The target is the Crp-type helix-turn-helix domain of a bacterial protein. The binder, a nanobody, sits on a patch of its short strands and loops, flanked by helices.

Target sequence: MIQLIEQVTFQKLDQRLAAILLRRGPALHTTHQQLADELGSVREVISRLLNDFKEQGAVAVERGKIFVLKETILQQIAQTEGDFSH

Starting nanobody: QVQLVESGGGLVQPGGSLRLSCAASRSLSSFDLTGWYRQAPGKERESVASHDSDGTIIYADSVKGRFTISRDNAKNTVYLQMNSLKPEDTAVYYCTTKRWGEPSASWGQGTQVTVSS

Computed backbone of the complex, before any changes:
Amino acid sequence: MIQLIEQVTFQKLDQRLAAILLRRGPALHTTHQQLADELGSVREVISRLLNDFKEQGAVAVERGKIFVLKETILQQIAQTEGDFSH
Amino acid sequence: QVQLVESGGGLVQPGGSLRLSCAASRSLSSFDLTGWYRQAPGKERESVASHDSDGTIIYADSVKGRFTISRDNAKNTVYLQMNSLKPEDTAVYYCTTKRWGEPSASWGQGTQVTVSS
């Protein structure tokens, strides 16, 4: 794999999660653990991010499912540049 | 591959009602999710209503109490009853279906709803 390309395109975890939700929408049948495995994270972090997206009105979280409610919010999260320059 | 054909859109005055239909080319029982999304000019798509096979129904807050999603398995048709329509509901309305084992949903071509006096 071309490591320089991966470094240039590497995104924060919240950006990557938002992109998955947009790509696999309008709803996903998955667990928070499965998303954590895919993203190289842990379940608790993914659950916290999804709750943050839910509080923003971007998703609904139900029994092993995630519904995309507002693509605009997820697109804004997915397109945010790296967290901070400092 | 499923074909979805929406109908029932049109021009209606504020406070009016419309019923959208979405005819599927395959049995609705073969899908895990059915739903309606809408896209206004210059905006991104947003959820209107989703109905999954386990009975979960999710409505957008802006349409709760006014819109009702339903389905008729005998006719392979999903419905969206829209009451108390507002100018803000003006959009192209898309029907969607999904199987959980597939990465992508199926979408219809859309039907225009215009709420204007």

Residues are numbered sequentially along each chain, not by an antibody scheme. None of these nanobodies has been made or assayed, so every structure and outcome is a prediction. Each design makes one replacement in the baseline, the best nanobody so far.

## Pro103

What does changing proline 103 to threonine in CDR3 do? The design ranks about level with the baseline. Proline only grazes the target's Arg23 and Arg24, and threonine's closer contact with Arg24 brings no apparent gain.

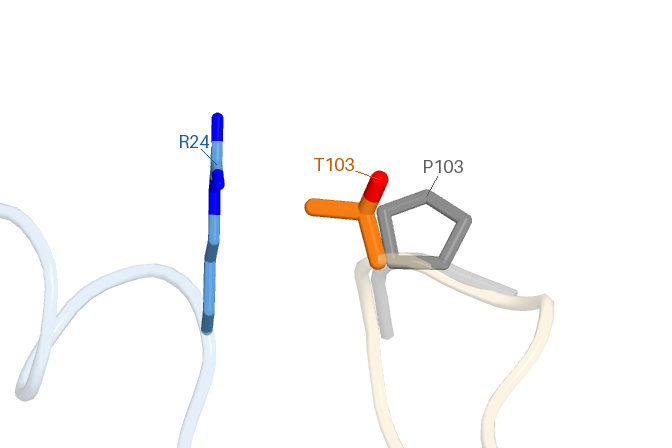
Proline 103 (gray) to threonine (orange), with the target's Arg24 (blue). In every panel, a dashed line is a polar contact in that particular model; some don't hold up in repeat predictions, and the text doesn't count them.

## Thr56

How does threonine 56 to glutamate fare in CDR2? It is predicted to be neutral. Threonine skims the target's Arg63, Lys65 and Phe67. Glutamate rests against the target's Glu62, where repulsion between like charges may cancel the added contact, and the binder's Ser50 leaves Phe67.

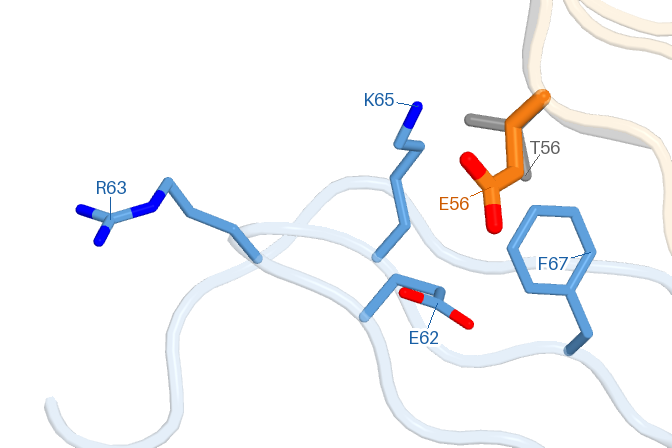
Threonine 56 to glutamate, with target Glu62, Arg63, Lys65 and Phe67.

## Ala105

What about alanine 105 to leucine in CDR3? It ranks far worse. Alanine lies against the target's Pro26, probably with too little room for a branched side chain, and the leucine design has no reliable predicted placement.

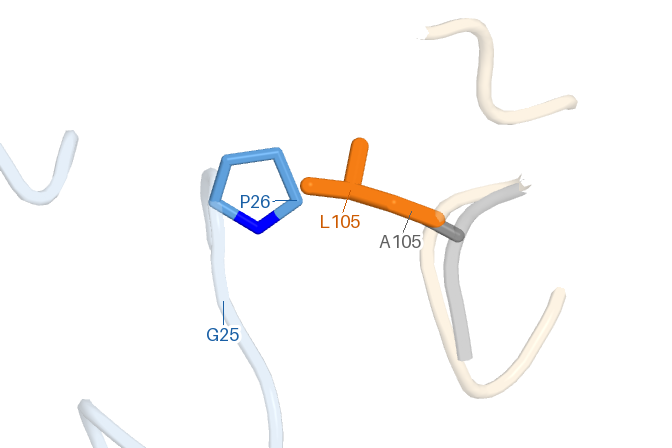
Alanine 105 to leucine, overlaid on the baseline pose, with target Gly25 and Pro26.

## Trp100

What follows from tryptophan 100 to histidine in CDR3? The prediction is strongly deleterious. Tryptophan spans the target's Ala27, Leu28, His29 and Lys65. Histidine's smaller, more polar ring presumably cannot cover that surface, and the modelled complex becomes uncertain.

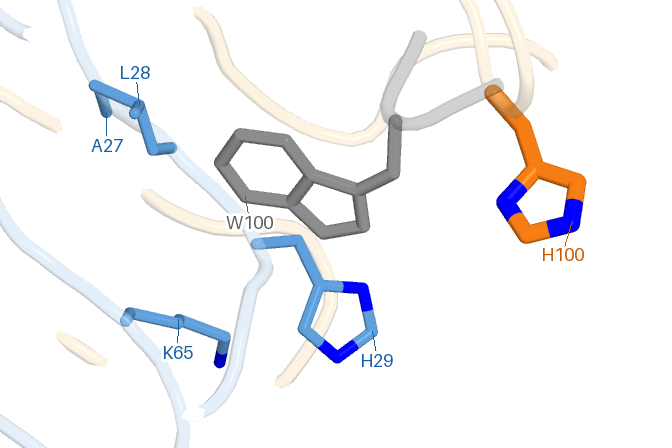
Tryptophan 100 to histidine, overlaid on the baseline pose, with target Ala27, Leu28, His29 and Lys65.

## Thr96

How does threonine 96 to proline, at the base of CDR3, rank? Far worse, with no dependable pose. Threonine's faint contact with the target's Pro26 hardly explains this, though proline could distort the binder's backbone.

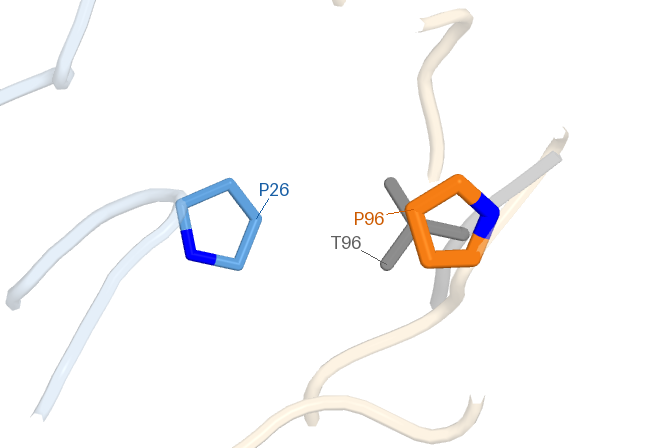
Threonine 96 to proline, overlaid on the baseline pose, with target Pro26.

## Lys98

What is the effect of lysine 98 to methionine in CDR3? The ranking hardly moves. Lysine hydrogen-bonds to the target's backbone at Arg24 and Ala27, while methionine lies along Gly25, Pro26 and Ala27, and the binder's Leu33 loses touch with Ala27. Nonpolar contact seems to compensate for the lost bonds.

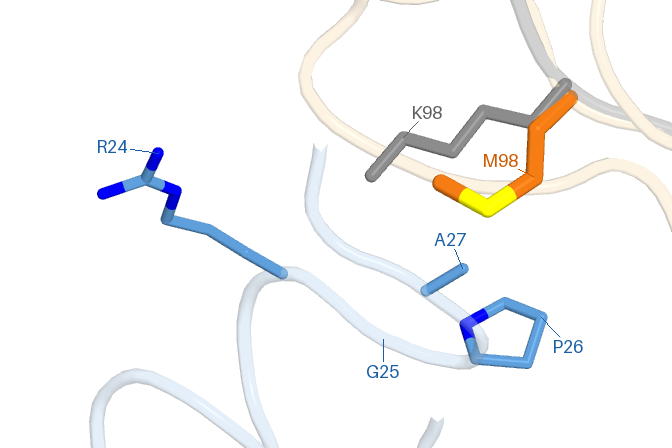
Lysine 98 to methionine, with target Arg24, Gly25, Pro26 and Ala27.

## Ala105 again

And alanine 105 to glycine? This design ranks better and becomes the baseline. Alanine's contact with the target's Pro26 gives way to a backbone-to-backbone hydrogen bond with Gly25, probably because shedding the side chain lets the chains approach. The binder's Lys98 also reaches Pro26, while Leu33 leaves Ala27.

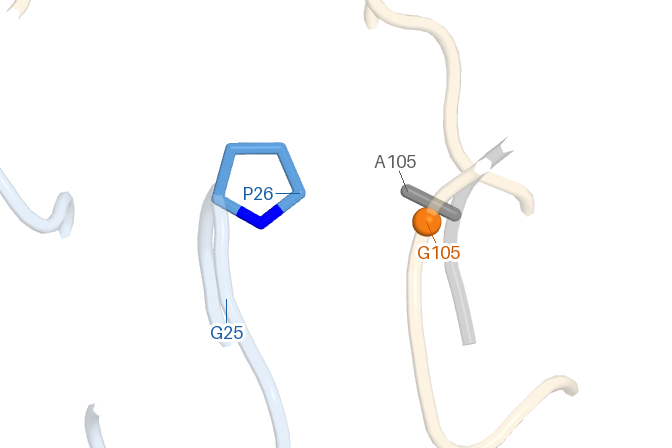
Alanine 105 to glycine, with target Gly25 and Pro26.

## Gly105

Where does glycine 105 to aspartate lead? To a far worse ranking and an uncertain complex. Glycine bonds to the backbone of the target's Gly25, and aspartate, like leucine, probably crowds that close approach.

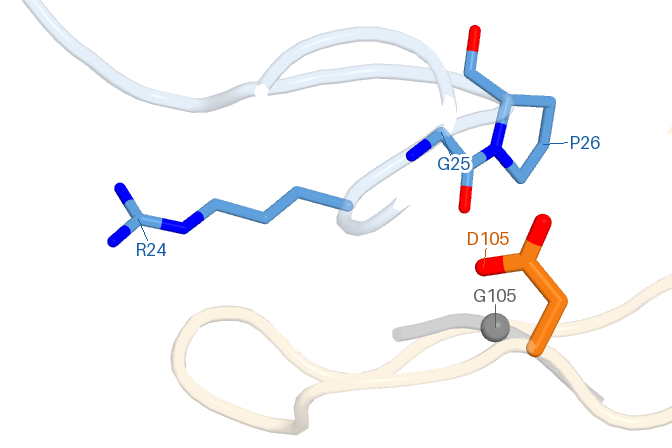
Glycine 105 to aspartate, with target Arg24, Gly25 and Pro26.

## Ser50

Does serine 50 to methionine in CDR2 make a difference? It is predicted to be neutral. Both residues touch the target's Phe67, and the longer side chain finds no additional partner.

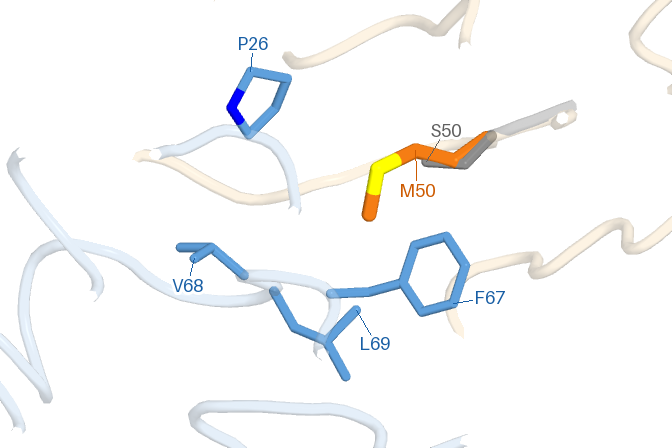
Serine 50 to methionine, with target Pro26, Phe67, Val68 and Leu69.

## Trp100 again

How does tryptophan 100 to glutamine compare? It ranks far worse, with no trustworthy placement. Like histidine, glutamine is smaller and more polar, which suggests that the target's Ala27, Leu28, His29 and Lys65 need tryptophan's broad face.

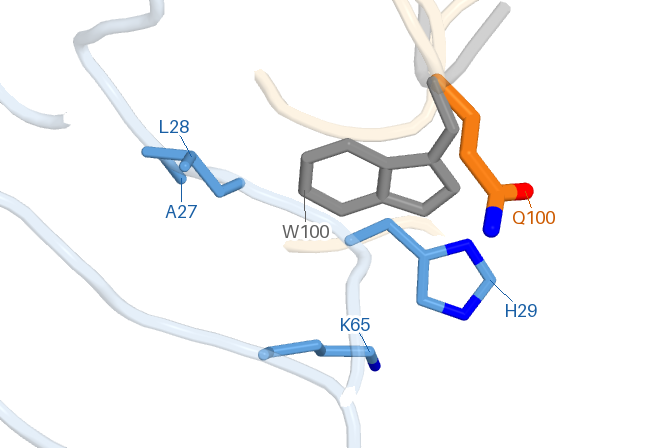
Tryptophan 100 to glutamine, overlaid on the baseline pose, with target Ala27, Leu28, His29 and Lys65.

## Asp52

What comes of aspartate 52 to tyrosine in CDR2? The replacement is predicted to be strongly deleterious. Aspartate forms a salt bridge with the target's Lys65, whereas the tyrosine design cannot be docked with confidence. Lost charge, added bulk or both could be responsible.

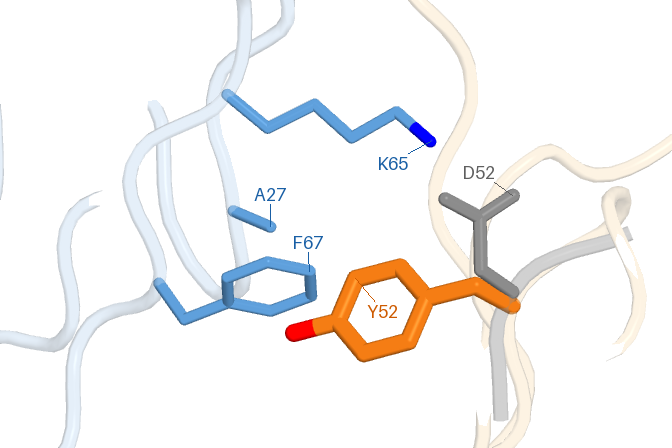
Aspartate 52 to tyrosine, overlaid on the baseline pose, with target Ala27, Lys65 and Phe67.

## Leu33

What happens with leucine 33 to valine in CDR1? The design ranks worse. In the baseline, leucine meets the target's Pro26 and Phe67, but valine merely brushes Ala27 and seems too short to fill the space. Elsewhere, the binder's Asp52 gains contact with Phe67, and its Arg45 loses packing against the target's Glu71.

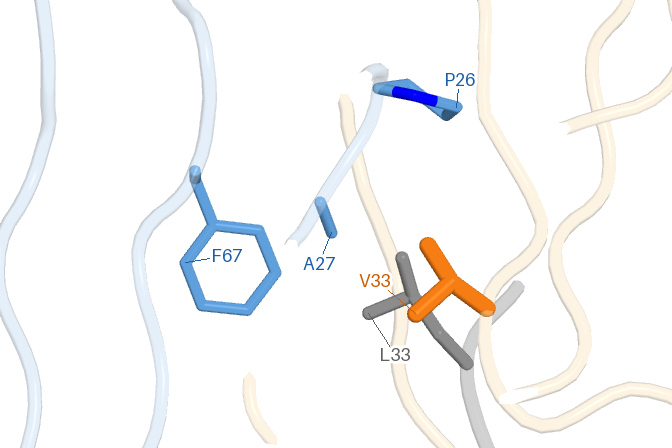
Leucine 33 to valine, with target Pro26, Ala27 and Phe67.

## Thr96 again

How does threonine 96 to methionine turn out? It ranks far worse, leaving the pose in doubt. Threonine now sits against the target's Pro26. Since proline also fares badly, this position may need threonine's compact shape or its liking for strand geometry.

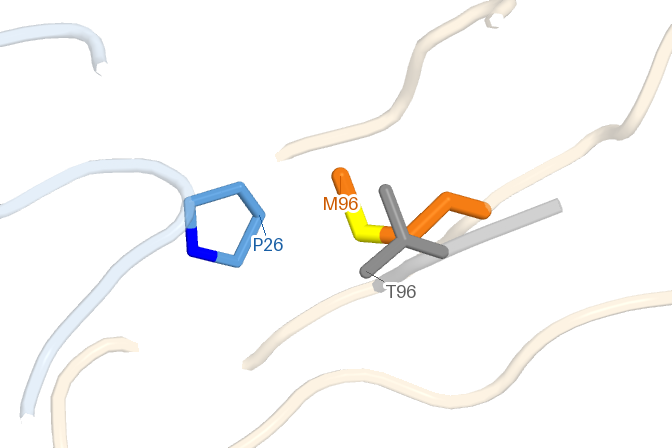
Threonine 96 to methionine, with target Pro26.

## Thr56 again

What does threonine 56 to isoleucine bring? A predicted benefit, and the replacement joins Gly105 in the baseline. Threonine has no lasting contact, whereas isoleucine nestles against the target's Glu62 and Phe67. It likely helps by adding nonpolar contact without glutamate's repulsion.

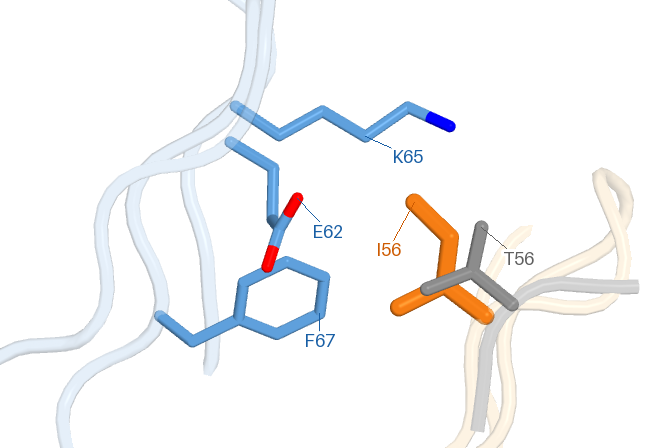
Threonine 56 to isoleucine, with target Glu62, Lys65 and Phe67.

## Leu33 again

And leucine 33 to phenylalanine? It ranks better and is carried forward. The ring keeps leucine's contacts with the target's Pro26 and Phe67 and adds Ala27, although the binder's Ser50 lets go of Phe67 and its Lys98 of Pro26. The progression from valine through leucine to phenylalanine suggests a nonpolar space that rewards filling.

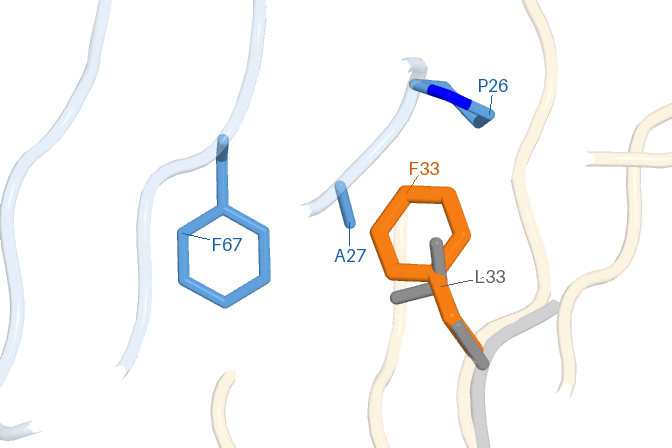
Leucine 33 to phenylalanine, with target Pro26, Ala27 and Phe67.

## Asp54

What is the result of aspartate 54 to tyrosine in CDR2? It is predicted to be deleterious. Aspartate makes a second salt bridge to the target's Lys65, which tyrosine scarcely reaches, so the lost charge pairing is the likely cost.

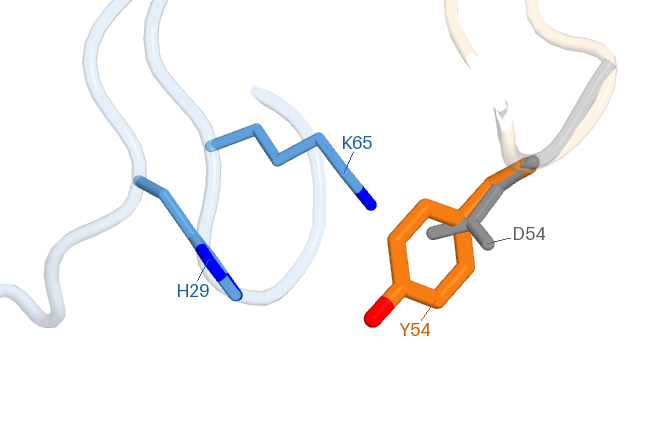
Aspartate 54 to tyrosine, with target His29 and Lys65.

## Lys98 again

Where does lysine 98 to glutamine rank? About level, so lysine stays. Glutamine keeps the hydrogen bonds to the target's Arg24 and Ala27 backbone and leans on Ala27. The binder's Glu44 and Ser104 gain contact with the target's Gln75 and Arg24, respectively, while its Tyr37 loses a hydrogen bond to Pro26 and its Trp100 slips off Leu28. As with methionine, the positive charge appears dispensable.

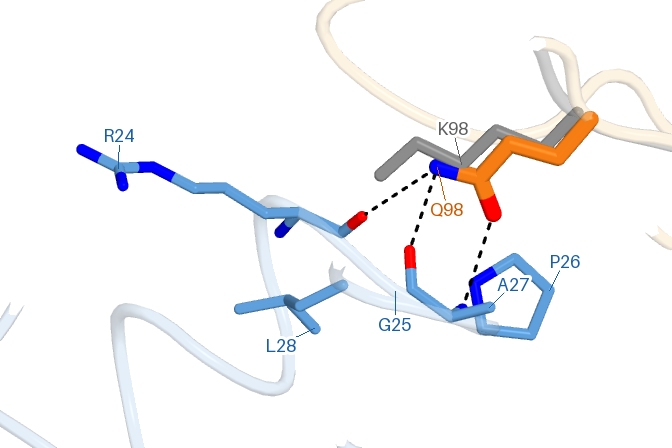
Lysine 98 to glutamine, with target Arg24, Gly25, Pro26, Ala27 and Leu28.

## What the target wants

The best design combines alanine 105 to glycine, threonine 56 to isoleucine and leucine 33 to phenylalanine. It ranks far better than the start, and its predicted interface is confident.

Final nanobody: QVQLVESGGGLVQPGGSLRLSCAASRSLSSFDFTGWYRQAPGKERESVASHDSDGIIIYADSVKGRFTISRDNAKNTVYLQMNSLKPEDTAVYYCTTKRWGEPSGSWGQGTQVTVSS

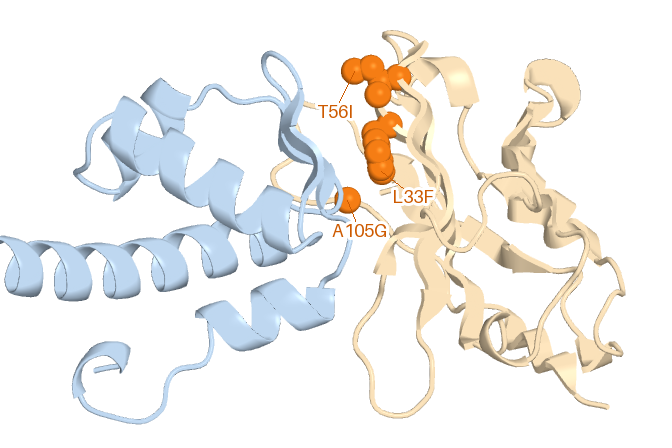
The final complex, with the target pale blue, the binder pale orange and the replaced side chains as orange spheres.

The predictions favor nonpolar cover for the target's Pro26, Ala27 and Phe67, with a large ring at binder position 33 and isoleucine at 56. They favor tryptophan at 100 across the target's Ala27 to His29, aspartates at 52 and 54 facing its Lys65, glycine at 105 against its Gly25, and threonine at 96 beside its Pro26.

The binder's framework also contributes, though no design varies it: Tyr37 and Trp107 flank the target's Pro26, Ser47 bonds to the backbone of its Leu69, and Arg45 pairs with its Glu71. Binder positions 50, 98 and 103 tolerate the replacements tried.

On these predictions, a binder should avoid larger side chains at 105, smaller polar ones at 100, a shorter one at 33, proline or methionine at 96, and tyrosine in place of either aspartate facing the target's Lys65.